Scientist: What is the target, and where does the binder sit on it?

Colleague: It is the N-terminal domain of a PadR-type transcription regulator from a Thermoprotei archaeon, a member of a family that binds DNA to control genes. The sequence in hand may be only one domain of the protein.

Scientist: These are the two chains, each numbered along its own sequence.
Target: MVAMVKPREMLRILVLSVIATGEAHGYEVRNRISQLTEEQVKLSPGILYPLLLILRREGLIEVVKEYKEGRRKKVYRLTLKGREYLTPRLPIVVRTLRRVADFLERVHELLEEGESAEAAYREILLHEREVLLDLKKRIERRIEAIDQLVSGEE
Starting binder, a 70-residue minibinder: SREELRDELERAYRRFEAGETSERDAEEGFAFIIARVAPEESMDASEELFDPLVDALKAGDPEAFRRAIQ

Structure prediction before any mutation:
């Protein structure tokens, strides 16, 4: 797999994850997201409900109960297909969010030190360069190890 | 309004027929159009409008689509 980590994909994963922790009406999904973010993120009905329609049509969630008294309410749960969709994608989203959070924290630290935005950006690029160099070394070591194994098996 | 809803859904369908959008993009467009027009208290009933539109789209049946938006 390699699901692209687009803003909408992150939102889909968030909604699916909330439903995965327990069956929910649409308004409960909104409330749980609001609670998770200490009221900093609220999904409008104009965003959430299209996602619910689409996710249900894709077979990732299903309606398990419907209340018709007063305002219509549908309770959704994650399907097996939804679980299979979420499982490989969740670690990728988590890793991406952690990288964004680390970046933002670094920017905050540099701004509190009174450094220019230019200096802060330069330090962030230098940090990323070091991460890439470390990855490059690990890749090179693995290739060398494979080369030795193939050569020794001849 | 209902007339505005029909106009927007028809425009989205025509864009799909013209090849300007994929089938998936058209389906998503229908969902967002419905959600923008539907009052919050009736959003859970939106499936009754959405599903026939998608069924008509997948069947390549413009007449079924026209019936569904009425």
């Amino acid at each position: 797999m390699v699901a692209m980590v687009k803003p909408r994909e992150m939102l889909r994963i968030l909604v699916l994850s909330v439903i995965a922790t327990g069956e929910a009406h649409g308004y409960e999904v909104r409330n749980r997201i609001s609670q998770l973010t200490e009221e900093q993120v609220k999904l409008s009905p104009g965003i959430l409900y299209p996602l619910l329609l689409i996710l249900r049509r894709e077979g990732l969630i299903e309606v398990v109960k419907e209340y018709k008294e007063g305002r219509r309410k549908k309770v959704y749960r994650l399907t097996l297909k939804g679980r299979e969709y979420l499982t490989p994608r969740l670690p990728i989203v988590v890793r991406t969010l952690r990288r964004v959070a680390d970046f933002l924290e670094r920017v905050h630290e540099l701004l509190e030190e009174g450094e220019s935005a230019e200096a802060a950006y330069r330090e962030i690029l230098l940090h990323e360069r070091e991460v890439l160099l470390d990855l490059k070394k690990r890749i090179e070591r693995r290739i060398e190890a494979i080369d030795q194994l193939v050569s020794g098996e001849e | 309004s209902r007339e505005e809803l029909r106009d927007e859904l028809e425009r989205a369908y025509r864009r799909f027929e013209a090849g300007e959008t994929s089938e998936r993009d058209a389906e998503e467009g229908f969902a967002f159009i419905i959600a923008r027009v539907a009052p919050e208290e009736s959003m859970d009933a939106s499936e009754e409008l959405f599903d026939p539109l998608v069924d008509a789209l997948k069947a390549g049946d413009p007449e079924a689509f026209r019936r569904a938006i009425q």
Which parts meet?

Colleague: The site is mostly helical. Target Y49, P50, L53 and I54 give it a greasy strip, R56, R57, R72 and K74 make one side strongly positive, and E58 adds a negative spot near R8 and R12. The binder covers this with its second and third helices. In the starting model, binder A31, F32 and A35 lie against P50, while binder E47, D51 and D55 form salt bridges with the positive side. The structures and the shifts in binding alike come from a prediction model; nothing here is measured.

Scientist: Trial 1 is E27Q+G29A, both on the binder's second helix. Predict the consequence for target engagement.

Colleague: Probably stronger engagement, by a plain margin, so both changes enter the working design. E27 has no steady partner before. Q27 lightly meets target I54, R57 and E58, while position 29 stays out of contact either way. Losing a negative charge near E58 may help, but the two changes aren't separated.

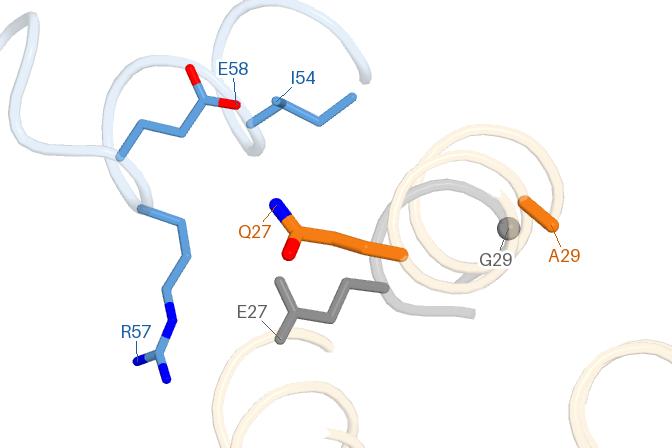
E27Q+G29A with the old side chains in gray, the new ones in orange and target residues I54, R57 and E58 in blue. Dashes in these pictures mark polar contacts in a single prediction; the text counts only contacts that most of the models share.

Scientist: Trial 2 is Q27M+M43F: position 27 again, plus the start of the third helix. In which direction does the pair push binding?

Colleague: Upward, the model predicts, and plainly; both changes are kept. M27 now rests firmly against target R57, where Q27 made only light contact. F43 keeps M43's contacts with Y49 and L53 but gives up K74. Binder R24 also gains a salt bridge with E58. Larger nonpolar surface probably suits this strip, though credit can't be divided between the two.

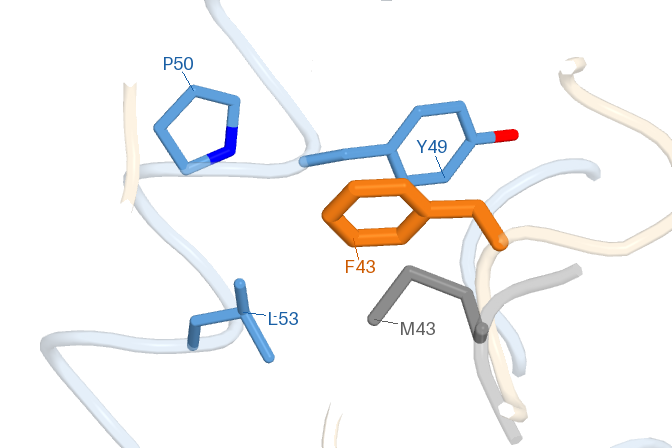
M43F, with the old binder laid onto the new pose, beside target residues Y49, P50 and L53.

Scientist: Trial 3 is R24Y+F50V, one change on each of the two contact helices. Up, down or flat: binding after it?

Colleague: Down, and by a large predicted margin, so neither change is kept. In the working design, R24 bridges E58 despite sitting near the like-charged R12, and F50 covers L53 and R57. The new pair has no reliable predicted pose, so its contacts can't be read. Tyrosine lacks arginine's positive charge and valine is smaller than phenylalanine; either loss could matter.

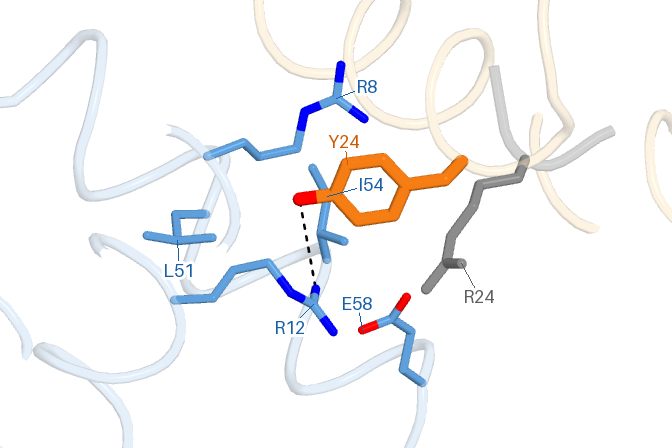
R24Y beside target residues R8, R12, L51, I54 and E58.

Scientist: Trial 4 is V54L+D55E, neighbors on the third helix. Predict the consequence for target engagement.

Colleague: Probably much weaker engagement, and the working design stays put. V54 lies against target R57, and D55 forms a salt bridge with that same arginine. Again the model can't place the variant with confidence. Both swaps are conservative, differing mainly in size, so the contacts don't explain so large a drop.

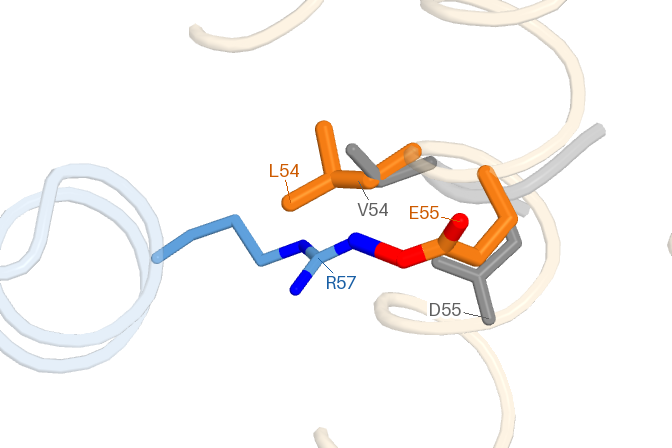
V54L+D55E beside target residue R57.

Scientist: Trial 5 is E41L+D55E. Position 41 is in the loop between the two contact helices. In which direction does this push binding?

Colleague: Downward, by a plain predicted margin; neither change is carried forward. E41 touches target R71 and hydrogen-bonds to it through its own backbone. L41 loses both and only brushes Y49. E55, by contrast, keeps the salt bridge with R57. New contacts from A35 to G46 and from F43 to L52 and Y76 don't rescue the prediction. The lost R71 contacts may be the cost, but D55E isn't cleared.

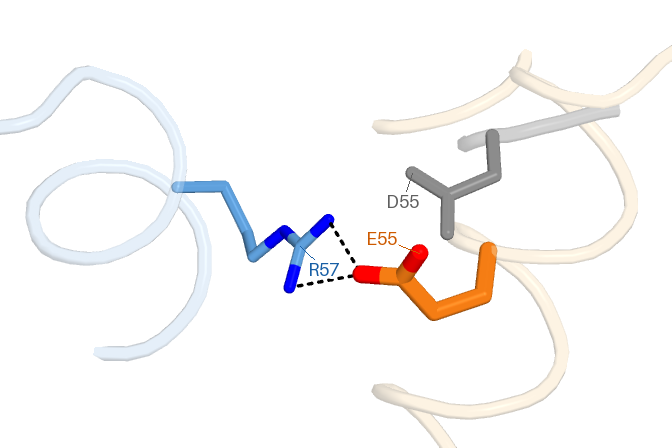
D55E beside target residue R57.

Scientist: Trial 6 is S46Q alone, on the third helix. Up, down or flat?

Colleague: Up, as a plain predicted gain, and Q46 joins the working design. S46 only grazes target L53; the longer Q46 reaches Y49 as well, still lightly. Elsewhere, A35 meets G46 and F43 meets L52, though E28 now sits near the like-charged E58. As a single change, S46Q earns the credit, perhaps because its extra length adds contact while staying polar.

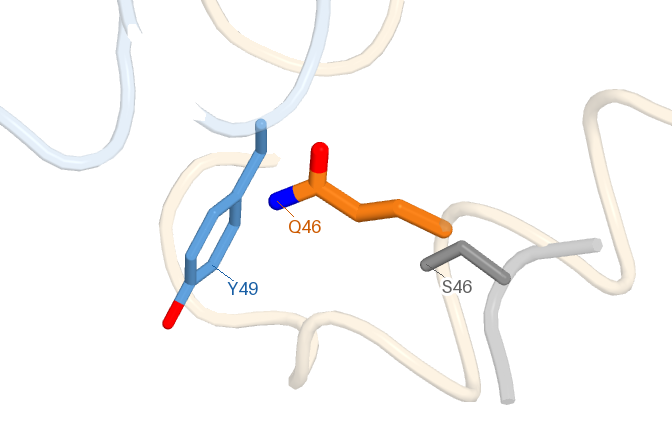
S46Q beside target residue Y49.

Scientist: Trial 7 is Q46F, also alone. Predict the consequence for target engagement.

Colleague: Probably weaker engagement, plainly so, and Q46 stays. F46 presses more fully against target L53 but no longer touches Y49, and F43 loses L52. So more greasy contact at 46 doesn't bring a better prediction. The cost at F43 may be part of the reason.

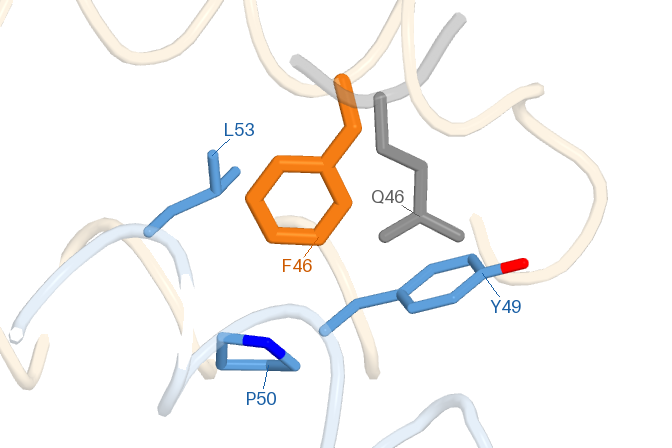
Q46F beside target residues Y49, P50 and L53.

Scientist: Trial 8 is M27Y+D51G, the first on the second helix and the other on the third. In which direction does it push binding?

Colleague: Strongly downward, by prediction, so both are dropped. Y27 gains a hydrogen bond to target E58 but leaves R57. D51 bridges both R56 and R57, whereas G51, with no side chain to carry charge, only grazes R57. R24 also gives up its bridge to E58. Losing the acid at 51 is a likely cause, though M27Y changes alongside it.

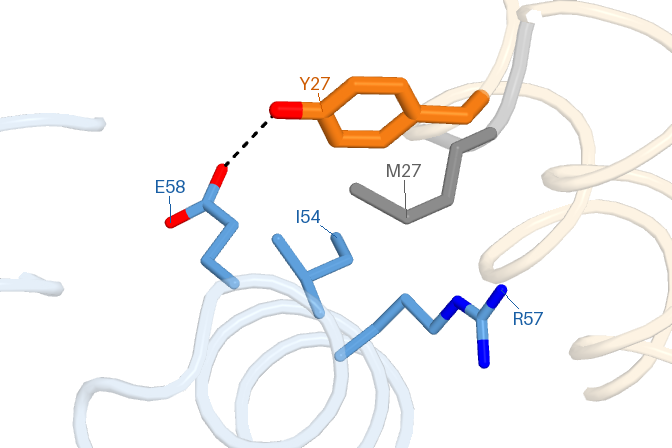
M27Y beside target residues I54, R57 and E58.

Scientist: Trial 9 is M27E+F43E, which puts an acid at each position. Up, down or flat?

Colleague: Down, with a large predicted loss; the working design keeps M27 and F43. E27 drops R57 and sits near target E58, where like charges repel. E43 still touches Y49, and gains K74 and a hydrogen bond to Y76, but it leaves L52 and L53. Charge probably serves this greasy patch poorly, even with K74 nearby. The pair doesn't show which change costs more.

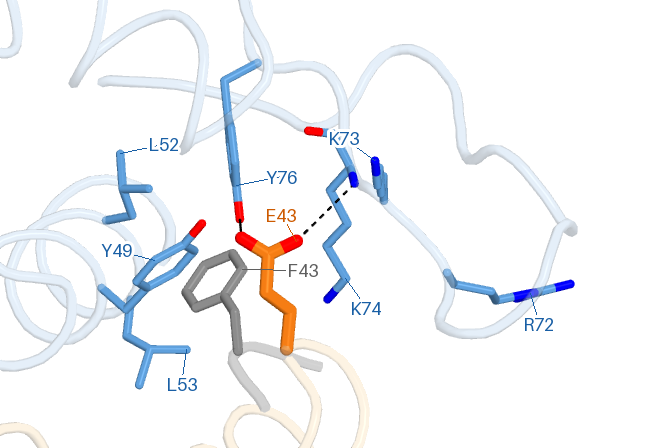
F43E beside target residues Y49, L52, L53, R72, K73, K74 and Y76.

Scientist: Trial 10 is F32D+F50V, a phenylalanine replaced on each contact helix. Predict the consequence for target engagement.

Colleague: Probably far weaker engagement, and neither change is kept. F32 lies against target R8, P50 and I54; F50 covers L53 and R57. No trustworthy pose emerges for the variant. An aspartate can't replace phenylalanine's nonpolar surface, which probably hurts, but F50V is present too, as it is in trial 3.

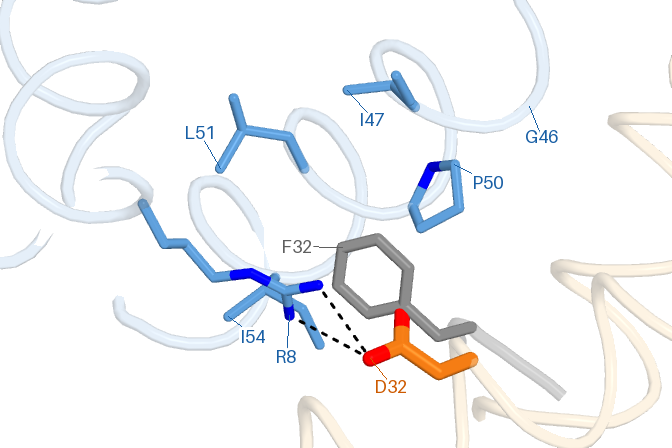
F32D beside target residues R8, G46, I47, P50, L51 and I54.

Scientist: Trial 11 is A31I+F50Y, both keeping a sizeable nonpolar or aromatic group. In which direction does it push binding?

Colleague: Downward again, and by a lot in the model's estimate, so A31 and F50 remain. I31 keeps P50 and I54 and adds L53, while Y50 holds the same two partners as F50. The losses lie next door: F32 leaves R8 and I54, and A35 leaves G46. The bulkier isoleucine may be crowding F32, but F50Y can't be ruled out.

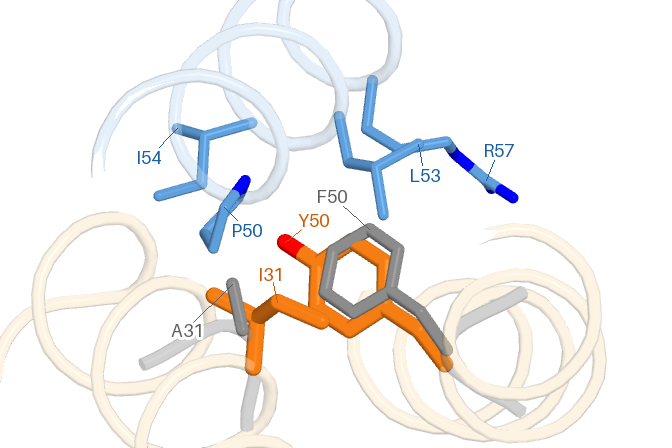
A31I+F50Y beside target residues P50, L53, I54 and R57.

Scientist: Trial 12 is E28Q+F32L, both on the second helix. Up, down or flat?

Colleague: Down, a plain predicted loss, and neither is adopted. Q28 keeps its contact with target I54 and removes a negative charge from beside E58, which looks harmless. L32 holds only P50, losing R8 and I54. The smaller, non-aromatic side chain is the likelier culprit, though the pair leaves that unproven.

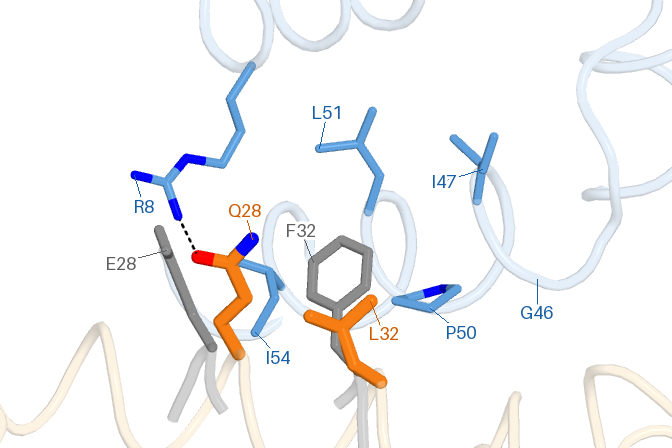
F32L+E28Q beside target residues R8, G46, I47, P50, L51 and I54.

Scientist: Trial 13 is F32Y+D55E. Predict the consequence for target engagement.

Colleague: Probably weaker engagement, by a plain margin, so the working design is unchanged. On paper nothing is lost: Y32 keeps R8, P50 and I54 and adds a hydrogen bond to R8, while E55 keeps its salt bridge with R57. The contacts don't explain this result.

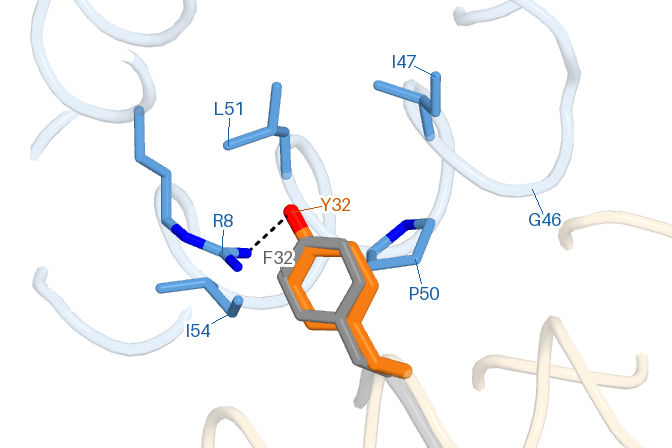
F32Y beside target residues R8, G46, I47, P50, L51 and I54.

Scientist: Trial 14 is E47D+D55E, which swaps one acid for another at both places. In which direction does it push binding?

Colleague: Sharply downward, the model expects, and both are left out. E47 bridges target R56 and K74 and lies along L53. D47, one carbon shorter, keeps only the K74 bridge. E55 still bridges R57. D44 gains contacts with R72 and K74, but M27, F32 and F43 each lose one. The shorter reach at 47 probably matters, with D55E as the complication.

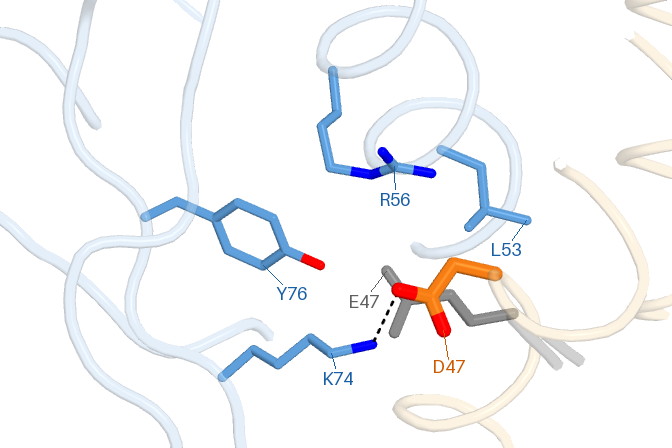
E47D beside target residues L53, R56, K74 and Y76.

Scientist: Trial 15 is F32Y+E47Y, a tyrosine on each contact helix. Up, down or flat?

Colleague: Down, with another large predicted loss, so F32 and E47 stay. Y47 still covers L53, R56 and K74 and hydrogen-bonds to R56, but it has no negative charge, so both salt bridges go. Y32 keeps only P50 this time. D44's new bridge to R72 doesn't make up for it. Losing the charge at 47 is a reasonable suspect, not an isolated one.

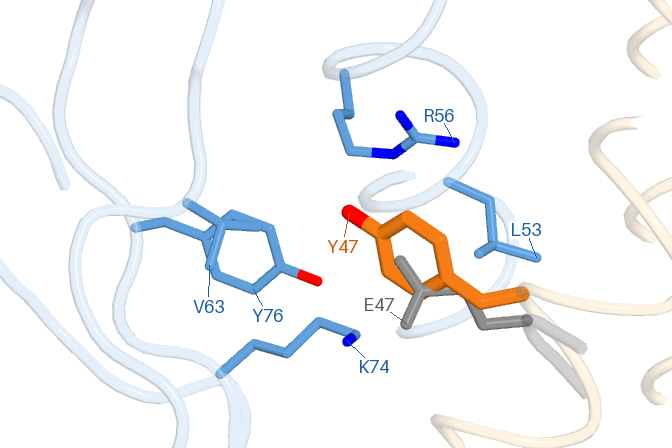
E47Y beside target residues L53, R56, V63, K74 and Y76.

Scientist: Trial 16 is E41R+P52A, one in the loop and one on the third helix. Predict the consequence for target engagement.

Colleague: Probably stronger engagement, a plain gain, and both changes enter the working design. Neither position has a steady target contact before or after. Elsewhere, D44 gains a salt bridge with R72 and F50 reaches I54, while A35 loses G46 and F43 loses L52 and Y76. How the two changes lead to this isn't visible in the contacts.

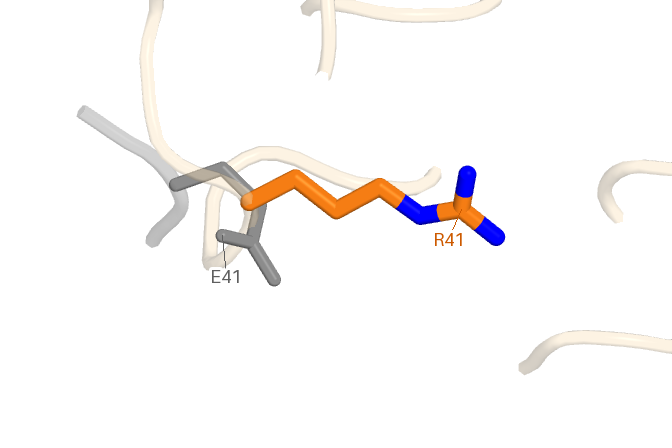
E41R, with no target residue close enough to be drawn.

Scientist: That is the last trial. Which design comes out best overall?

Colleague: The one from trial 16. Against the starting binder it carries E27M, G29A, E41R, M43F, S46Q and P52A, and its predicted improvement over that start is large.
Best design: SREELRDELERAYRRFEAGETSERDAMEAFAFIIARVAPERSFDAQEELFDALVDALKAGDPEAFRRAIQ

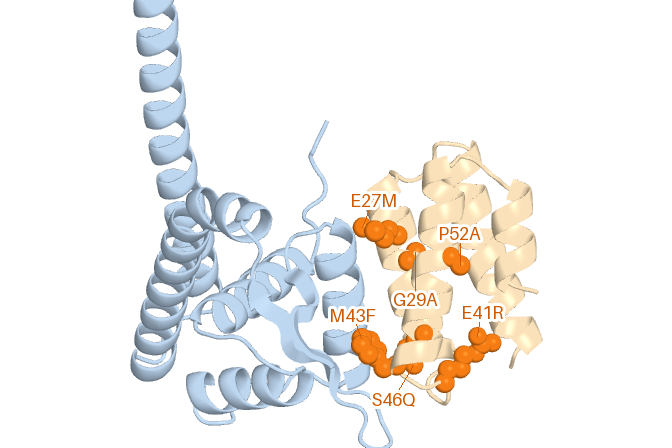
The whole final complex, target in pale blue and binder in pale orange, with the side chains that differ from the start as orange spheres.

Scientist: So what does this target want from a binder?

Colleague: The predictions favor a greasy center with acids facing the positive side. On the binder, F32, F43 and F50 cover the strip around target Y49, P50, L53 and I54. Every replacement tried at 32 and 50 comes with a loss, even tyrosine, though always beside a second change. At 31, small alanine fits; isoleucine arrives with a large loss, also in a pair.

Scientist: And the charges?

Colleague: Keep acids at 47, 51 and 55, facing target R56, R57 and K74. Glutamate looks better than aspartate or tyrosine at 47, and glycine at 51 gives up the bridges. At 55, glutamate keeps the bridge but appears only in losing pairs, so aspartate is the safer choice. Near target E58, keep R24 for its salt bridge and a neutral side chain such as methionine at 27, not an acid.

Scientist: What about the edges?

Colleague: Position 46 gives the cleanest lesson, because its changes are tested alone: polar glutamine is favored over both serine and phenylalanine. Arginine at 41 and alanine at 52 come with a gain the contacts don't explain, so treat them as useful but not understood. Above all, avoid trading a matched charge or a well-filled greasy contact for one new hydrogen bond; in these predictions, that exchange never comes with a gain.